Client: My target is a CHRD domain-containing protein from Alphaproteobacteria, possibly just one domain of it.

Target sequence: MGLKSFAVVSALSMFAATGSQAATANFNTALKGSNEVPPNTTTGTGEVKAVLDTSQRVLTYTITYSGLTSPVVAAHFHGPAAPGVNAPPIITITDLKSPITGTAKLTAHQEEELQAGKWYFNIHTAQNKGGEIRGQLPKE

Starting minibinder, 67 residues: MRFESDEDERLFYYYLNRSRDLRRAFERALAAGDDEGLKEVARRLFFRAERRGLDEVALIITEAVFL

The two are predicted to dock like this:
């Protein structure tokens, strides 16, 4: 007669880490010439999909583009700027071939700007050195 | 920091030198090898150029400092 019941009751630590979980924020936008400053008439388009891990302040992004008028020479996240205003680069893209993928660690100030909708992404081409296609990055 | 041409370098310093405070901050950052300080001066110069509609200067700053 040997009935062995192994009830391993783990003491559940009541670490209620409520509201401190790794939260994410999405910043998805289309890239269009009509959003550039000054606007242009390109039929080229693109898309930004960016996810911010707010606990680590890491932005992960994928950007695609097609139909641009000339070779891509630069691409950046820029800010702070409202629509219709230019701002200096914040994150420089080093591999310009679509699809563009990467990550960036943000400062607290940079995260604040991004979450306030003050960042944009654009793509610069040989014909449009100031930018061919642009999209603001509103928080979804 | 690199310029595409001598003319671009001349234009950059022409506009930098119009502000004593920006010029001094630039010289300090350059002497210290302070890349973040250089970018901060360049950001301020960019916004000044943008406000004045100086698109060529804003582009020069972008290409020289932020690439």

How does this design sit?

Consultant: The structures here are computed, not measured, and every verdict on binding is a prediction from a modeled interface. The binder's helix 3 lies along a proline-rich target loop. Its R43 touches P88, F46 covers N86, A87 and P88, F47 meets P80, A87 and P88, and E50 hydrogen-bonds to the N86 backbone. In binder helix 4, L59 meets the target's K129 and T62 its P89. The binder's F66, in the closing loop, rests on the target's P88 and P89, and its backbone hydrogen-bonds to T92. This design is our reference until a trial beats it.

Client: Does the binder swap F66I weaken or strengthen the association?

Consultant: It is predicted to weaken it, so the reference stays. F66 lays a flat ring against the target's P88 and P89, whereas the isoleucine variant finds no reliable placement. Prolines pair well with aromatic faces, which a branched side chain may imitate poorly.

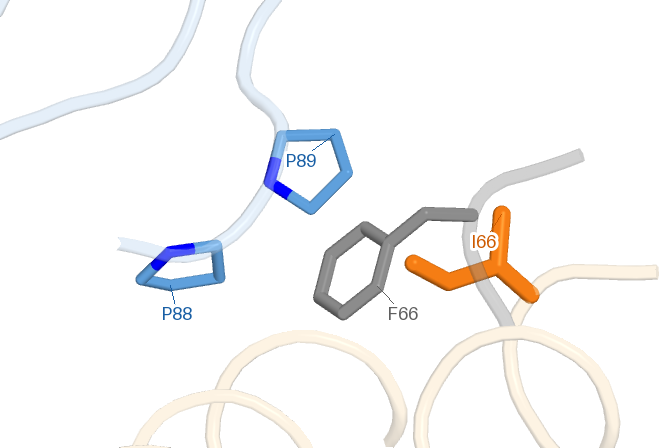
F66I laid onto the reference pose by target P88 and P89, with the old side chain gray, the new one orange and target residues blue. Throughout, dashed lines are the polar contacts of just the one model drawn; the description keeps to bonds found in a majority of the models.

Client: Is A58L predicted to improve on the reference?

Consultant: Yes, greatly, and it becomes the reference. In helix 4, the alanine has no lasting target contact, and leucine only grazes the target's N86. The binder's F66 gains a backbone hydrogen bond to H76, while its T62 leaves P89. So light a touch hardly explains the gain; leucine may also fill space that steadies the binder's helices.

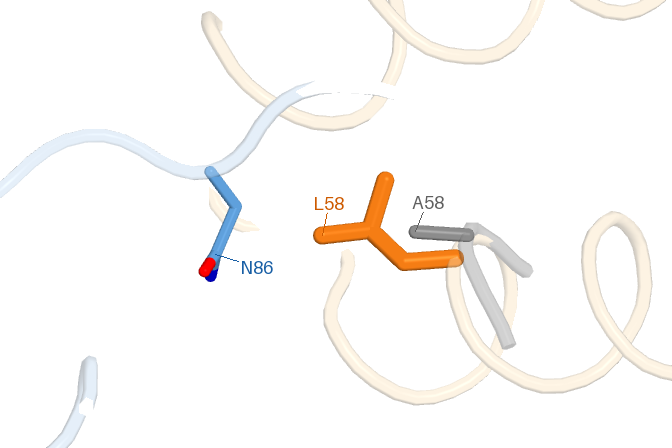
A58L beside target N86.

Client: Which way does affinity move with F46I+F47L?

Consultant: Sharply downward, in the prediction. The two binder rings cover the target's P80 and N86 through P88, and without them no dependable pose emerges. Smaller aliphatic side chains probably cover that loop less well, though this trial cannot divide the blame.

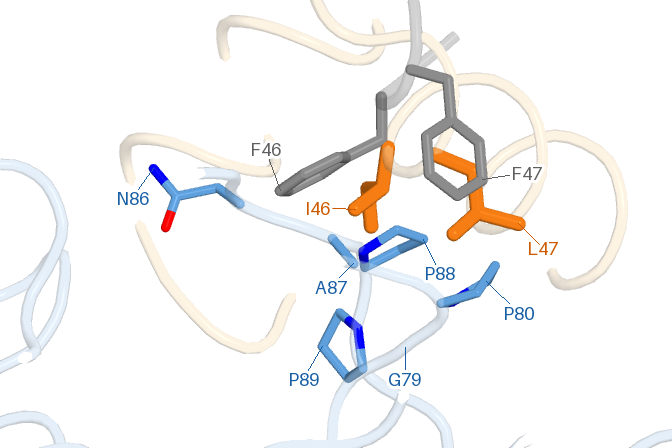
F46I+F47L laid onto the reference pose by target G79, P80 and N86 through P89.

Client: True or false: F46V and the reference bind about equally?

Consultant: False; the variant is predicted to bind far worse. The ring's contact with the target's N86, A87 and P88 gives way to an uncertain placement. Changing F46 alone is therefore enough for a large loss, perhaps because valine cannot span that stretch.

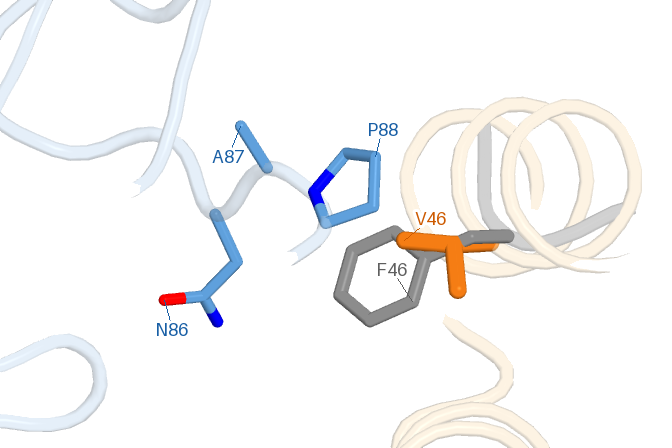
F46V laid onto the reference pose by target N86, A87 and P88.

Client: Does F47R+F66Y weaken or strengthen binding?

Consultant: Neither, by prediction, so the reference stands. R47 keeps the target's P88 but gives up P80 and A87. Y66 still rests on P89, without the backbone hydrogen bonds to H76 and T92. The binder's R43 loses a hydrogen bond to the target's G79 backbone, while its E50, E63 and L67 pick up V85, K129 and H124, respectively. Gains may offset losses, and neither swap is tested alone.

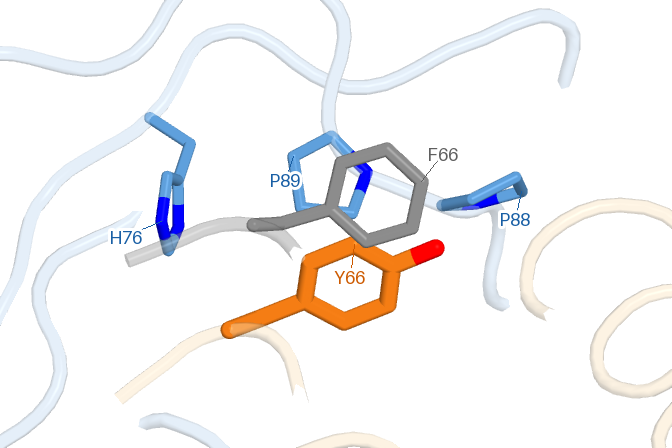
F66Y near target H76, P88 and P89.

Client: Is F46V+F47Y expected to be an improvement?

Consultant: No, a large predicted step backward. The phenylalanines' hold on the target loop is replaced by no trustworthy pose. F46V does comparable harm alone, so we learn only that tyrosine at binder position 47 does not rescue it.

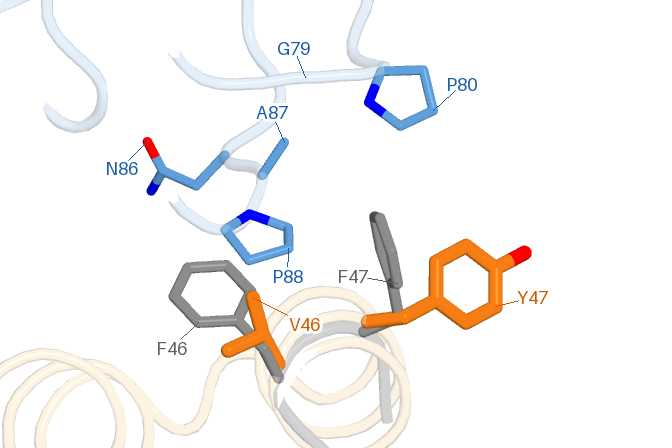
F46V+F47Y laid onto the reference pose by target G79, P80 and N86 through P88.

Client: Where does F46Q take the affinity?

Consultant: Far downward, as modeled. Glutamine reaches farther than valine, yet the variant cannot be placed with confidence. Its flexible, polar side chain seems a poor substitute for a ring against the target's N86, A87 and P88.

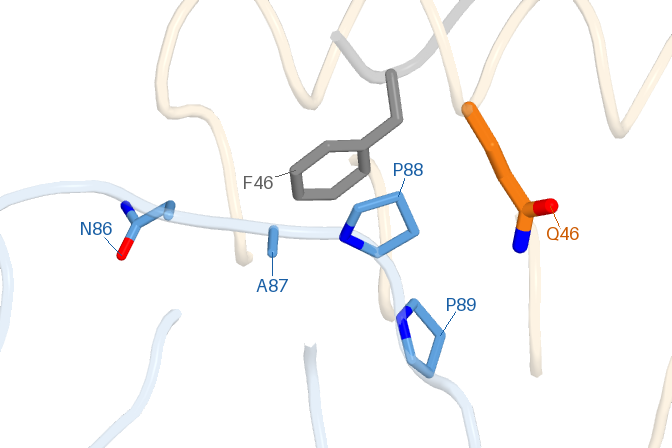
F46Q near target N86 through P89.

Client: Claim: V65F binds about as well as the reference. True or false?

Consultant: False; it is predicted to bind far better and becomes the reference, keeping A58L. Neither residue at this helix 4 position makes steady contact with the target. The binder's E50 gains a hydrogen bond to the N86 backbone, and its R43 loses the one to G79. That exchange does not readily explain the result, though the larger side chain might brace the binder's fold.

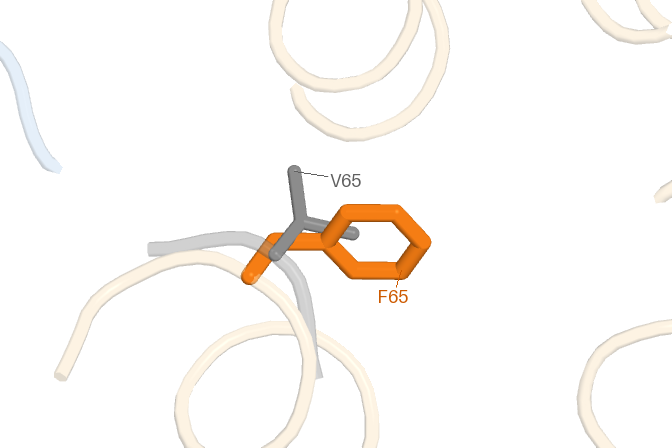
V65F, with no target residue close enough to draw.

Client: Does F46W strengthen or weaken the association?

Consultant: It is predicted to weaken it severely. Tryptophan is aromatic too, but the contact with the target's N86 through P88 dissolves into an unreliable pose. The double ring may be too bulky, suggesting that shape matters as well as aromatic character.

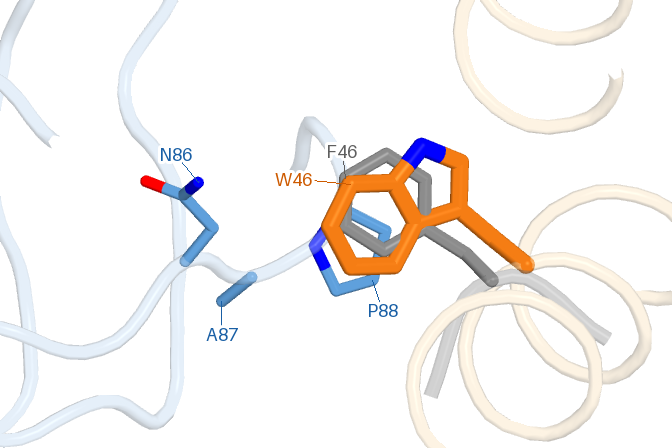
F46W near target N86, A87 and P88.

Client: Would F66S improve on the reference?

Consultant: No, the prediction is much worse. F66 now rests on the target's P89 and hydrogen-bonds through its backbone to H76, while the serine variant has no settled position. Serine has the same backbone atoms, so the ring presumably helps hold them in place.

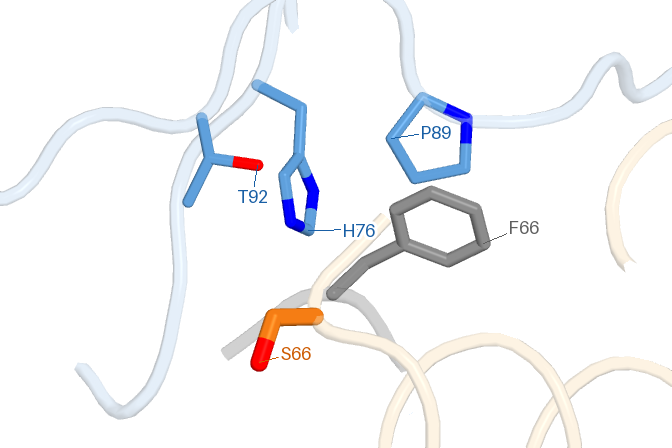
F66S laid onto the reference pose by target H76, P89 and T92.

Client: Which direction does affinity take with Y13R+L59V?

Consultant: Upward, by prediction, and both swaps join the reference. Binder position 13, in helix 1, has no steady target contact with either residue. V59 meets the target's K129 as leucine does, and the binder's L58 now sits properly against N86. Helix 4 may be seated more snugly, but neither swap can take the credit alone.

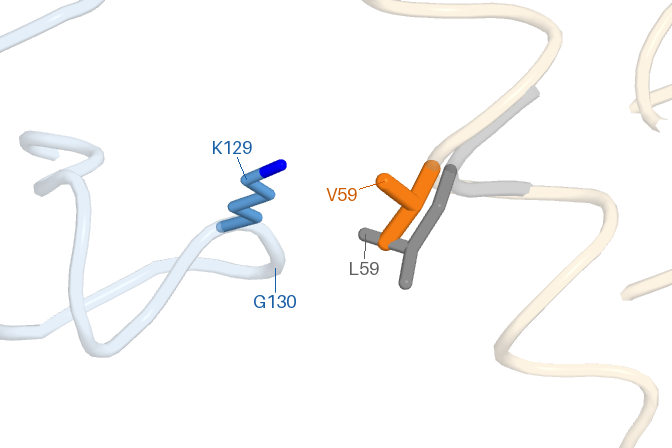
L59V near target K129 and G130.

Client: True or false: R43Y binds about as well as the reference?

Consultant: False; it is modeled as binding worse. Both residues touch the target's P88, but arginine hydrogen-bonds to the P89 backbone and tyrosine to the G79 backbone. The binder's F47 also loses A87. The stiff ring may suit this spot less well than a long, flexible hydrogen-bond donor.

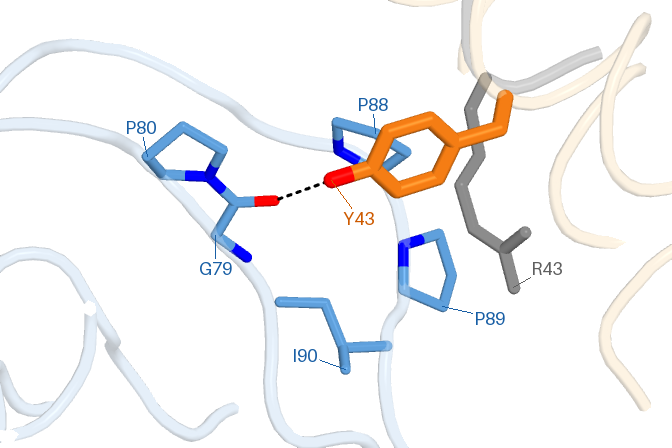
R43Y near target G79, P80, P88, P89 and I90.

Client: Does F46M weaken or strengthen binding?

Consultant: It weakens predicted binding greatly. Methionine is hydrophobic and adaptable, yet no convincing pose replaces the ring's fit over the target's N86 through P88. A greasy side chain of similar size is apparently not enough.

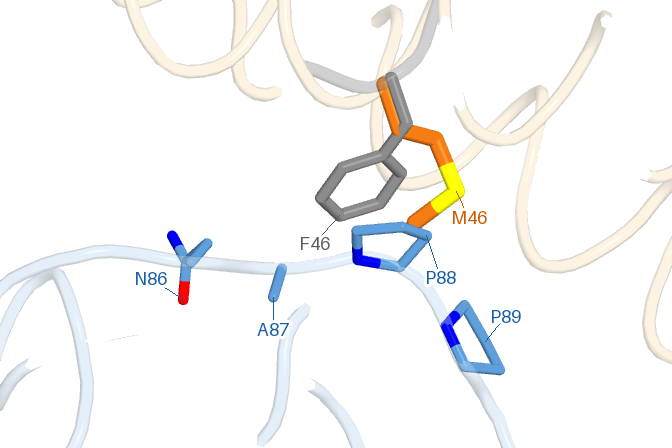
F46M laid onto the reference pose by target N86 through P89.

Client: Is L58S predicted to be an improvement?

Consultant: No, a large step backward. Leucine leans on the target's N86, and serine has no stable target contact. The binder's E50 trades its bond to the N86 backbone for another hydrogen bond to that residue, and its F66 regains the backbone bond to T92. With alanine also faring much worse than leucine, position 58 appears to need hydrophobic bulk.

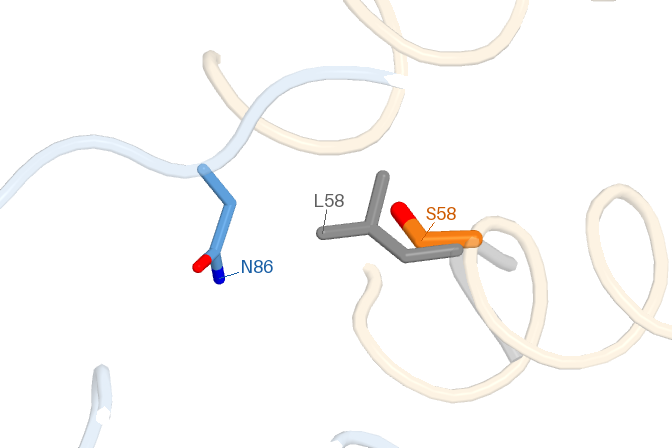
L58S beside target N86.

Client: Which way does T62N move the affinity?

Consultant: Downward, in the model. The helix 4 threonine just brushes the target's H76 and H124, whereas asparagine rests against P89. The contacts give no clear reason for the loss, though a polar amide may gain little from a proline ring.

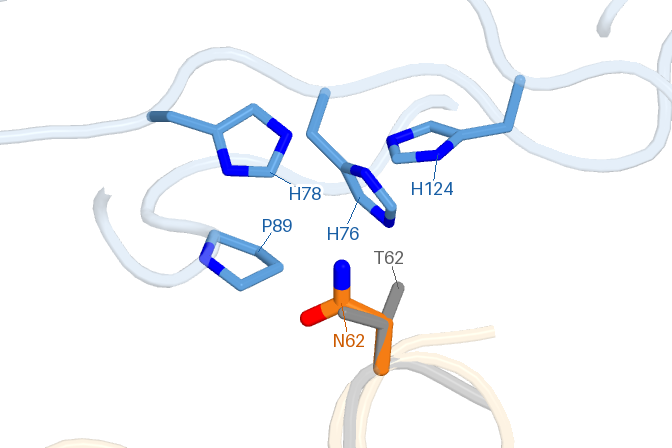
T62N near target H76, H78, P89 and H124.

Client: Claim: E63N and the reference bind about equally. True or false?

Consultant: False; the variant is predicted to bind worse. E63, in helix 4, forms a salt bridge with the target's K129, and the shorter, neutral asparagine keeps no steady contact. The binder's E4 pairs with K129 instead, apparently without making up the difference.

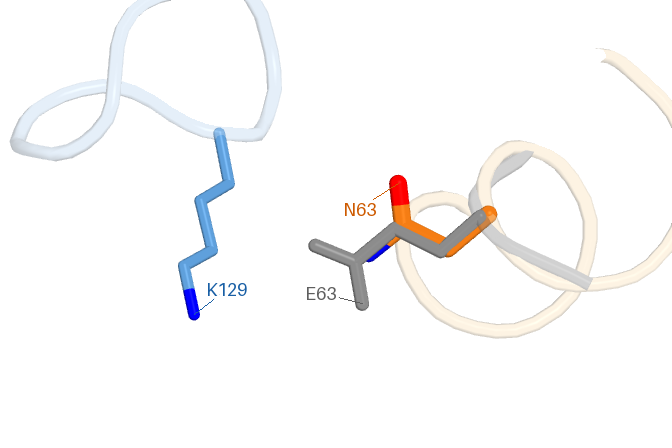
E63N near target K129.

Client: Does F46L strengthen or weaken the association?

Consultant: It is predicted to weaken it markedly. The contact with the target's N86, A87 and P88 again gives way to an undetermined pose. Leucine branches at the same carbon as phenylalanine but lacks the flat face that this loop seems to favor.

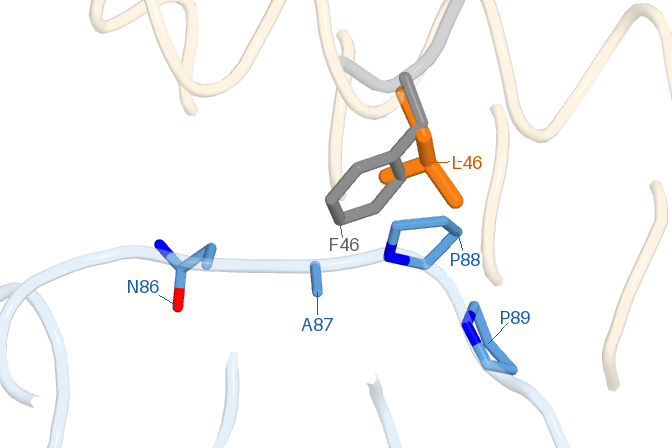
F46L laid onto the reference pose by target N86 through P89.

Client: Which design comes out best overall?

Consultant: The one carrying Y13R+A58L+L59V+V65F. It is predicted to bind far better than the start, with a confidently modeled interface.

Final sequence: MRFESDEDERLFRYYLNRSRDLRRAFERALAAGDDEGLKEVARRLFFRAERRGLDEVLVIITEAFFL

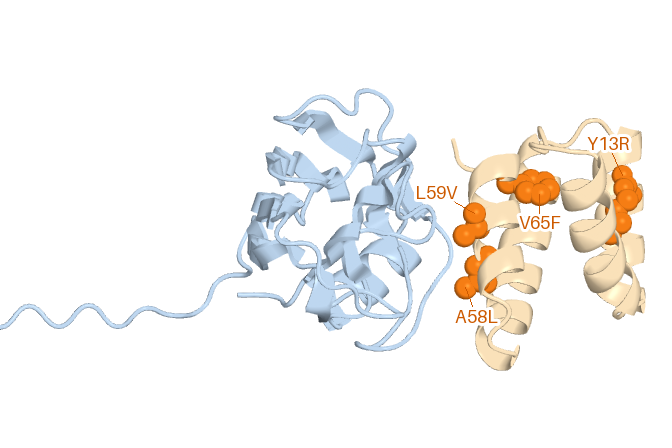
The final complex, with the target pale blue, the binder pale orange and side chains that differ from the start as orange spheres.

Client: What does this target want from a binder?

Consultant: The predictions favor close coverage of the target loop from N86 to P89. Binder position 46 wants phenylalanine, since every replacement tried, whether smaller, larger, flexible or polar, fares far worse. Position 66 favors an aromatic ring on the target's P89, with its backbone bonded to H76. The binder's F47 extends coverage to P80, although arginine is tolerated there alongside F66Y.

Around that center, the models favor hydrogen bonds from the binder's R43 and E50 to the target's P89 and N86 backbones, and leucine at 58 against N86. The target's K129 suits an acidic partner at binder position 63, with V59 alongside. Phenylalanine at 65 is also favored despite having no steady target contact, and R13 is supported only together with V59.

The predictions argue against replacing F46, small side chains at 58, isoleucine or serine at 66, tyrosine at 43, and asparagine at 62 or 63.